Designing a minibinder against a Mycobacteroides WXG100 protein

The surface covered by the binder was mostly helical, mixing leucines, methionines and aromatic side chains with histidines and acidic residues. It belonged to the target, a WXG100 family type VII secretion protein from Mycobacteroides. All structures and binding outcomes here were computed from models of the complex, not measured.

Target sequence: MDGRSDSGGVIRVRPEELHHSAAMLHEIAQDLKTAHGQAHGQLTDLLSEFGEGPARSMLAEHLSTWEEETRSHHEHLTGQAEFHTTMAHKFVEIDKL

Starting binder, 78 residues: MSAEEKEKIKKEIKKELDEHNKKGFSDTKPQADLKRAILKDESLSPEQKERILTIVASIRAYSFRVKPKALKVRPNAL

Backbone model:
Amino acid sequence: MDGRSDSGGVIRVRPEELHHSAAMLHEIAQDLKTAHGQAHGQLTDLLSEFGEGPARSMLAEHLSTWEEETRSHHEHLTGQAEFHTTMAHKFVEIDKL
Amino acid sequence: MSAEEKEKIKKEIKKELDEHNKKGFSDTKPQADLKRAILKDESLSPEQKERILTIVASIRAYSFRVKPKALKVRPNAL
């Protein structure tokens, strides 16, 4: 008589979906880093085609700021991915107890 | 540990997950400031401005894809 279940309103977390989300977040983080790296390279090439002056200086300054922002967003995405992986492990460990 | 105790702990973990997912990815990158600076630079030709802004937009498009996915990570029971 073990067919009774009160799981209709209980929380159901599937660790494999969290692992999948973590993998997707890692892929997005890598895509972002790659796409921004390509864009930063293109901007650097454009800067080298301009003569020295305020325009080149301004673009270089903004490019530097944007490289830092890309690093920060990559760290955020990978941190999210690792958090999902950690949560997946916690749900597996809870079921073992 | 009883099934009831396990479910209580799972509710607490799910609550942490939901709260963490709400933090999200910031949309307030200084892209507006950068675009304004590029557009106002009189030493840039209109063609140079357009090329730069096109590259900038492609970076933003990738950033915009992340936030909805992070917000959509939910347990299947929800």

Each step altered the best design so far and was compared with it. Substitutions always refer to the binder.

The first step was His20Ile, in helix 1. The starting design could not be placed reliably on the target, so the histidine had no assignable contacts. Predicted affinity increased, and Ile20 was kept. It lay against the target's Gln80 and Phe83, with a backbone hydrogen bond to Gln80. A nonpolar side chain probably suited the phenylalanine ring better.

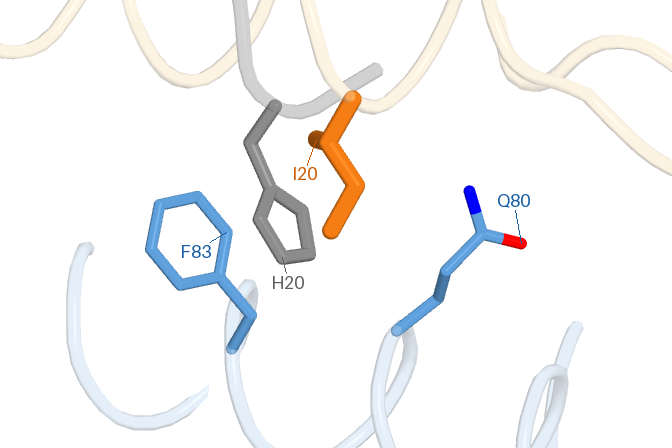
His20Ile beside the target's Gln80 and Phe83, with the old side chain gray, the new one orange and target residues blue. In every panel, a dashed line is a polar contact in that particular model; a bond that most other predictions lack is treated as absent in the text.

Phe64Leu changed a helix 3 residue that rested on the target's Leu25, Ile28 and Leu77. Predicted affinity decreased, and the binder's placement became uncertain. Leucine may have been too small to cover this hydrophobic patch.

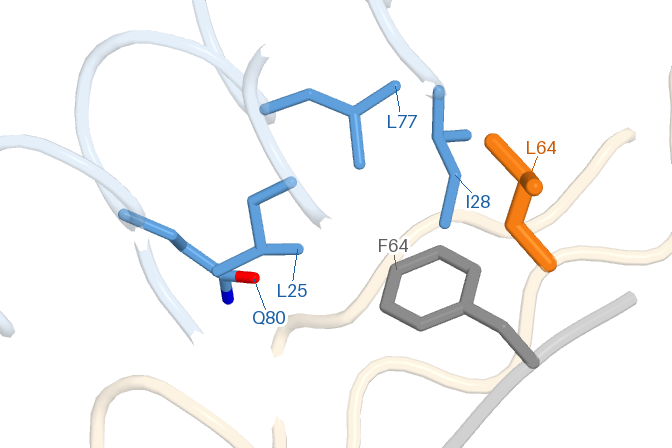
Phe64Leu with the target's Leu25, Ile28, Leu77 and Gln80.

Next came Ala70Thr, in helix 3, where alanine touched the target's Glu17 and Leu18 and shared a backbone hydrogen bond with Arg14. The result was a decrease in predicted affinity, again without a dependable pose. Threonine's branch perhaps hindered the close approach of the backbones.

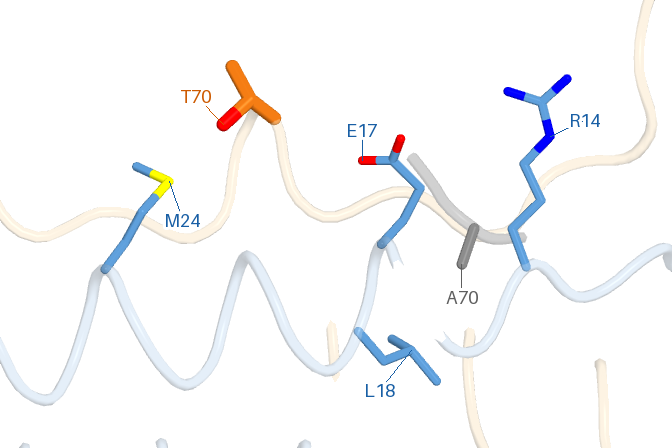
Ala70Thr overlaid on the earlier pose, with the target's Arg14, Glu17, Leu18 and Met24.

Gln31Ser replaced a loop residue with no consistent target contact. Predicted affinity increased greatly, and Ser31 was carried forward. Its backbone hydrogen-bonded to the target's His62, and the binder shifted, its Asp27 trading a hydrogen bond with the target's His36 for one with His73. The shorter side chain may have let the loop settle differently, although this also brought Asp27 near the target's like-charged Glu69.

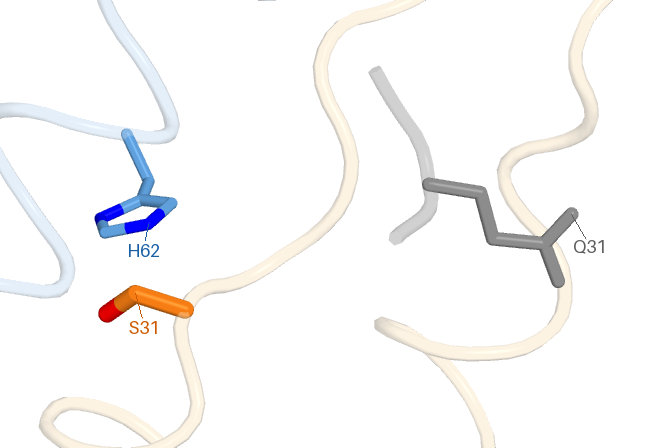
Gln31Ser with the target's His62.

Pro68Gln altered a helix 3 position that had no lasting partner on the target. Predicted affinity stayed about the same, so proline remained. The pose moved, but glutamine found no partner either, suggesting that this side chain contributed little.

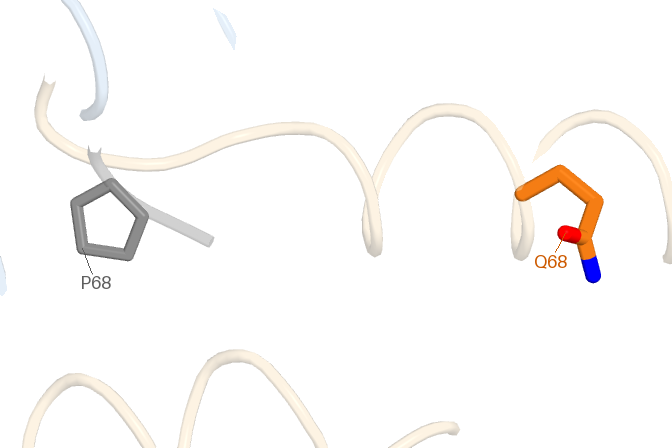
Pro68Gln, with no target residue close enough to show.

Arg74Leu, in the loop after helix 3, replaced a residue that only grazed the target's Arg12. There was no clear change in predicted affinity, and arginine stayed. In a shifted pose, leucine brushed the target's Ser21, Leu25, Gln80 and His84, probably too lightly to matter.

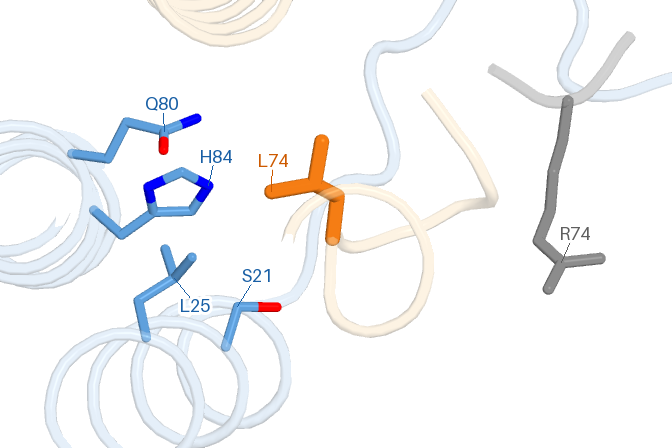
Arg74Leu with the target's Ser21, Leu25, Gln80 and His84.

Phe25Thr exchanged a loop residue lying against the target's His73 and Leu77. Predicted affinity decreased sharply. Threonine still touched His73 but lost Leu77, and helix 1 lost packing against the target's Met87, Lys90 and Ile94. The large ring likely anchored both the loop and the preceding helix.

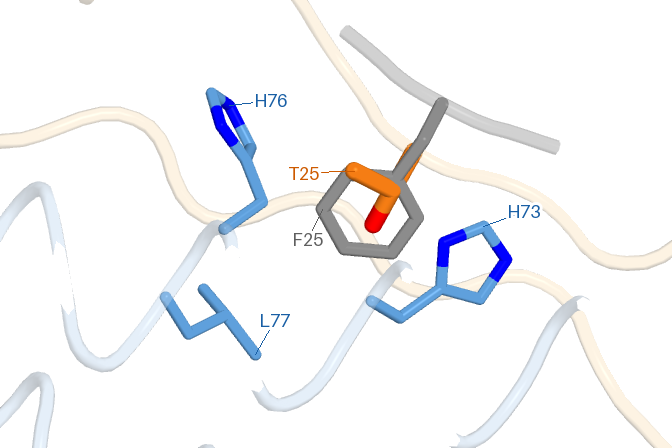
Phe25Thr with the target's His73, His76 and Leu77.

Ile13Ala shortened a helix 1 side chain that contacted the target's Met87, Lys90 and Phe91. Predicted affinity was essentially unchanged, and isoleucine was retained. Alanine reached only Phe91, so the lost contacts apparently carried little weight.

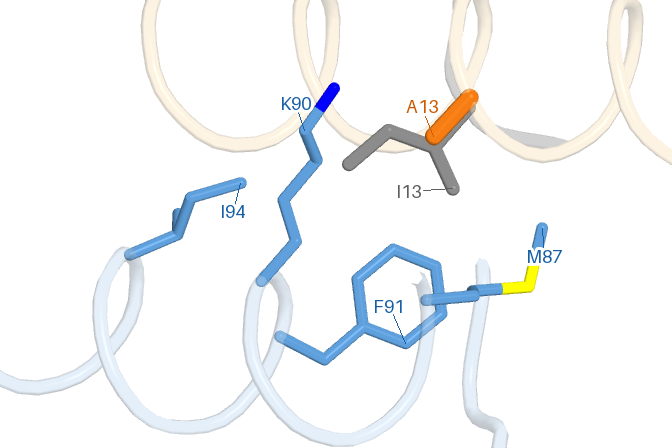
Ile13Ala with the target's Met87, Lys90, Phe91 and Ile94.

Val56Ile enlarged a helix 3 residue that sat against the target's Leu43 and Trp66. Predicted affinity increased, and Ile56 joined the best design so far. It kept those partners and also reached the target's Leu59. One extra carbon seemed to fill a small hydrophobic gap.

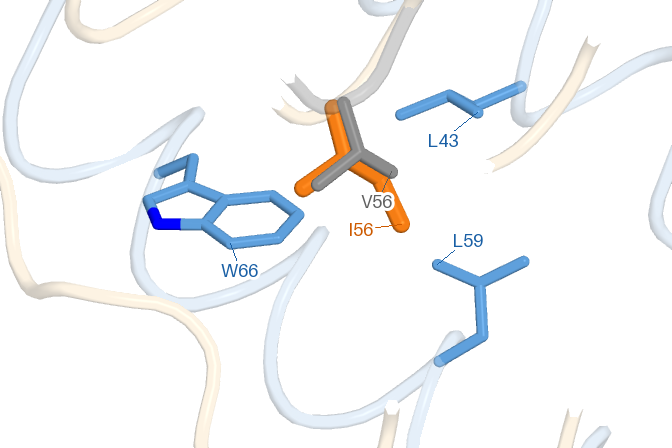
Val56Ile with the target's Leu43, Leu59 and Trp66.

Arg74Lys returned to the loop arginine, which now just skimmed the target's Ser21. Predicted affinity held level, and the substitution was set aside. Lysine made no persistent contact. Together with the leucine result, this suggested that neither charge nor shape mattered much here.

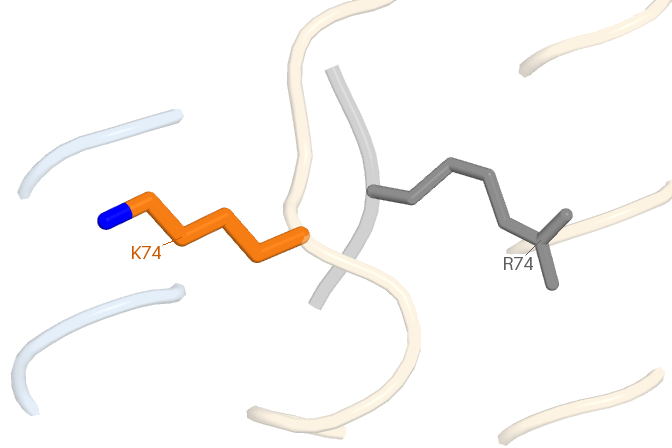
Arg74Lys, with no target residue within drawing range.

Ser26Glu changed a loop residue whose backbone hydrogen-bonded to the target's His73. A decrease in predicted affinity followed. The bond disappeared, and glutamate only brushed the target's Glu69 and His73. More negative charge was probably unwelcome where the binder's Asp27 already lay near Glu69.

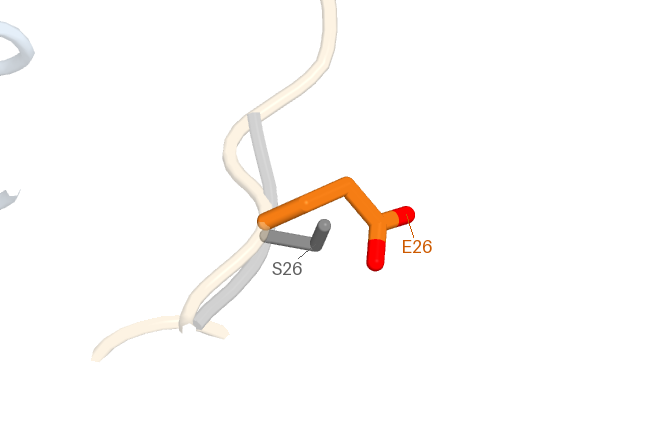
Ser26Glu, shown without target residues.

Ile56Trp revisited the helix 3 position in contact with the target's Leu43, Leu59 and Trp66. Predicted affinity decreased steeply, and no reliable pose emerged. The space that accommodated isoleucine was presumably too small for an indole ring.

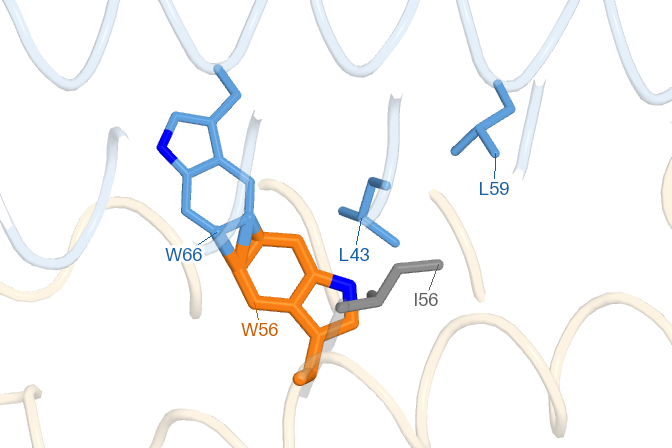
Ile56Trp with the target's Leu43, Leu59 and Trp66.

Glu7Asn, early in helix 1, replaced a residue in faint contact with the target's Ile11. Predicted affinity showed no real change, so glutamate stayed. Asparagine touched the target's Val10 and hydrogen-bonded to the backbone of Gly9 and Ile11. Such bonds at the interface's edge may merely have replaced bonds to water.

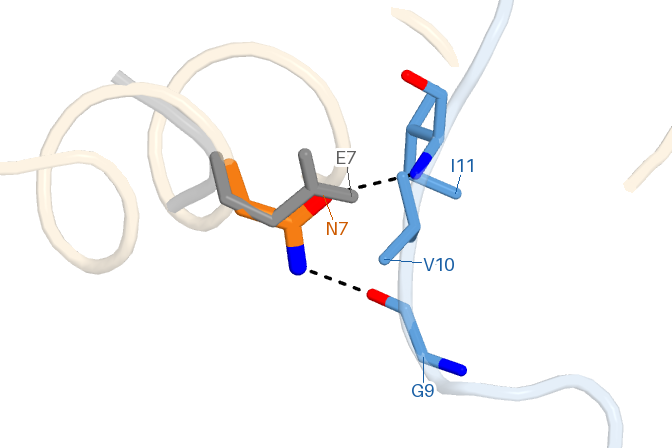
Glu7Asn with the target's Gly9, Val10 and Ile11.

Ser63His replaced a helix 3 residue that hydrogen-bonded to the target's His36. Predicted affinity decreased. The new histidine lost that bond and only grazed the target's His73, while the pose shifted and the binder's Tyr62 also left His36. The ring was probably too bulky for serine's place.

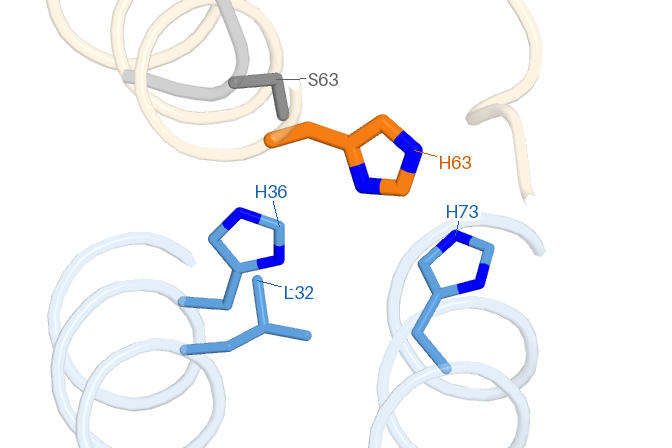
Ser63His with the target's Leu32, His36 and His73.

Tyr62Pro altered the neighboring helix 3 residue, which spread across the target's Asp31, Leu32, Ala35 and His36. This step brought a decrease in predicted affinity. Proline made no stable contact, the binder moved, and its Ser63 lost the bond to His36. Either the missing ring or proline's tendency to disrupt helices could have been responsible.

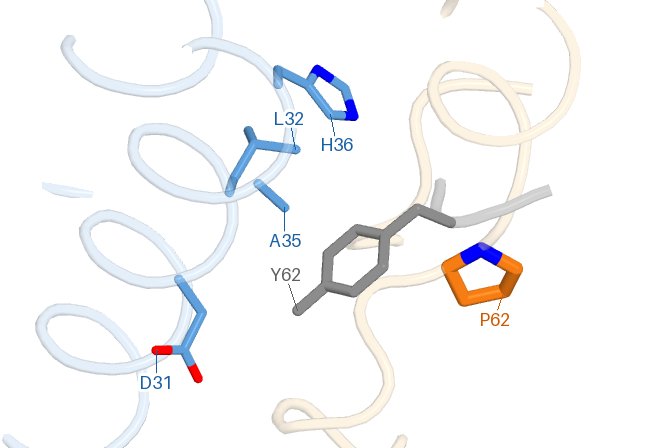
Tyr62Pro with the target's Asp31, Leu32, Ala35 and His36.

Pro30Ile changed a loop residue resting on the target's Trp66. Predicted affinity decreased by a wide margin. Isoleucine did not keep that contact, and in the altered pose the binder's Thr28 and Ser31 lost their backbone hydrogen bonds to the target's Trp66 and His62. Proline's rigidity had likely held the loop in shape.

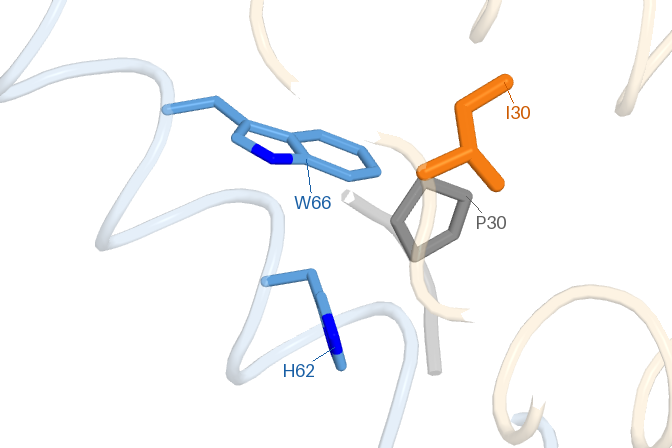
Pro30Ile with the target's His62 and Trp66.

Ala37Val enlarged a helix 2 residue facing the target's Ala55. The decrease in predicted affinity was large. Valine touched the target's Pro54 and Met58 as well as Ala55, so lost contacts did not explain the result. Crowding, or valine's weaker preference for helices, might have.

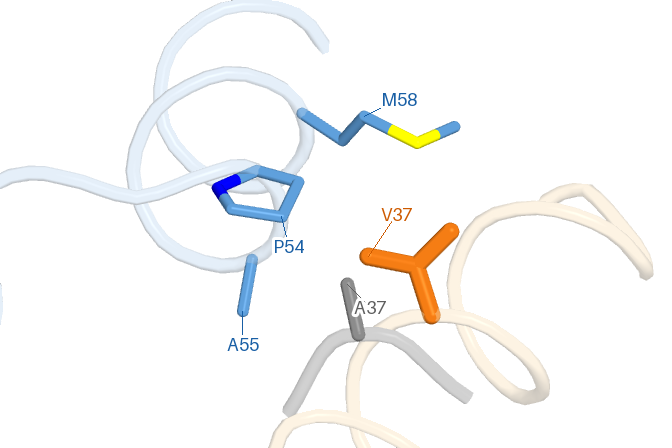
Ala37Val with the target's Pro54, Ala55 and Met58.

Ile59Tyr replaced a helix 3 residue that lay against the target's His36, Ala39 and Trp66, with a backbone hydrogen bond to His36. Predicted affinity decreased strongly. Tyrosine kept the packing and hydrogen-bonded to the target's Thr70 and the backbone of Trp66, but the bond to His36 vanished. The binder's Ile56 also left the target's Leu59, and its Tyr62 left His36, suggesting that the ring wedged the helices apart.

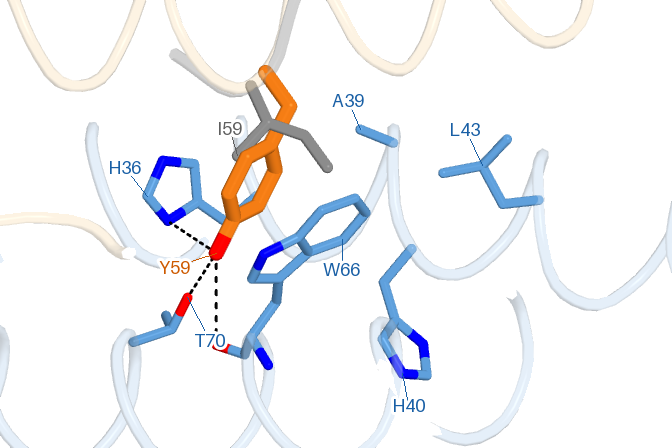
Ile59Tyr with the target's His36, Ala39, His40, Leu43, Trp66 and Thr70.

The best design overall was His20Ile+Gln31Ser+Val56Ile, with a confidently modeled interface and far higher predicted affinity than the start.

Final binder: MSAEEKEKIKKEIKKELDEINKKGFSDTKPSADLKRAILKDESLSPEQKERILTIIASIRAYSFRVKPKALKVRPNAL

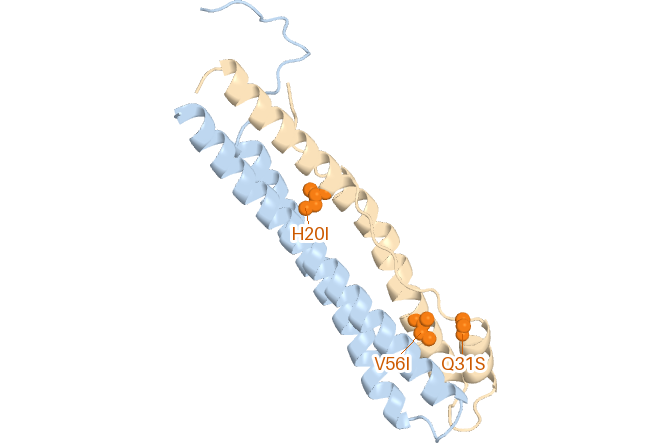
The final complex, with the target pale blue, the binder pale orange and the substituted side chains as orange spheres.

The predictions favored closely fitted nonpolar side chains on helix 3: isoleucine at binder positions 56 and 59, against the target's surface around Leu43 and Trp66, where aromatic replacements fared much worse. Beside them, Tyr62 and the small, polar Ser63 were preferred against the target's His36. Elsewhere, the models favored nonpolar Ile20 near the target's Gln80 and small Ala37 opposite its Ala55. The binder's Phe64 and Ala70 were preferred in an earlier pose but made no steady contacts in the final one.

In the loop after helix 1, the predictions favored aromatic Phe25 against the target's His73 and Leu77, rigid Pro30 on Trp66, and serines at 26 and 31, whose backbones bonded to His73 and His62. Binder positions 7, 13, 68 and 74 tolerated the changes tried. The models argued against extra bulk at snug sites, more negative charge near the target's Glu69, and treating added contacts alone as progress.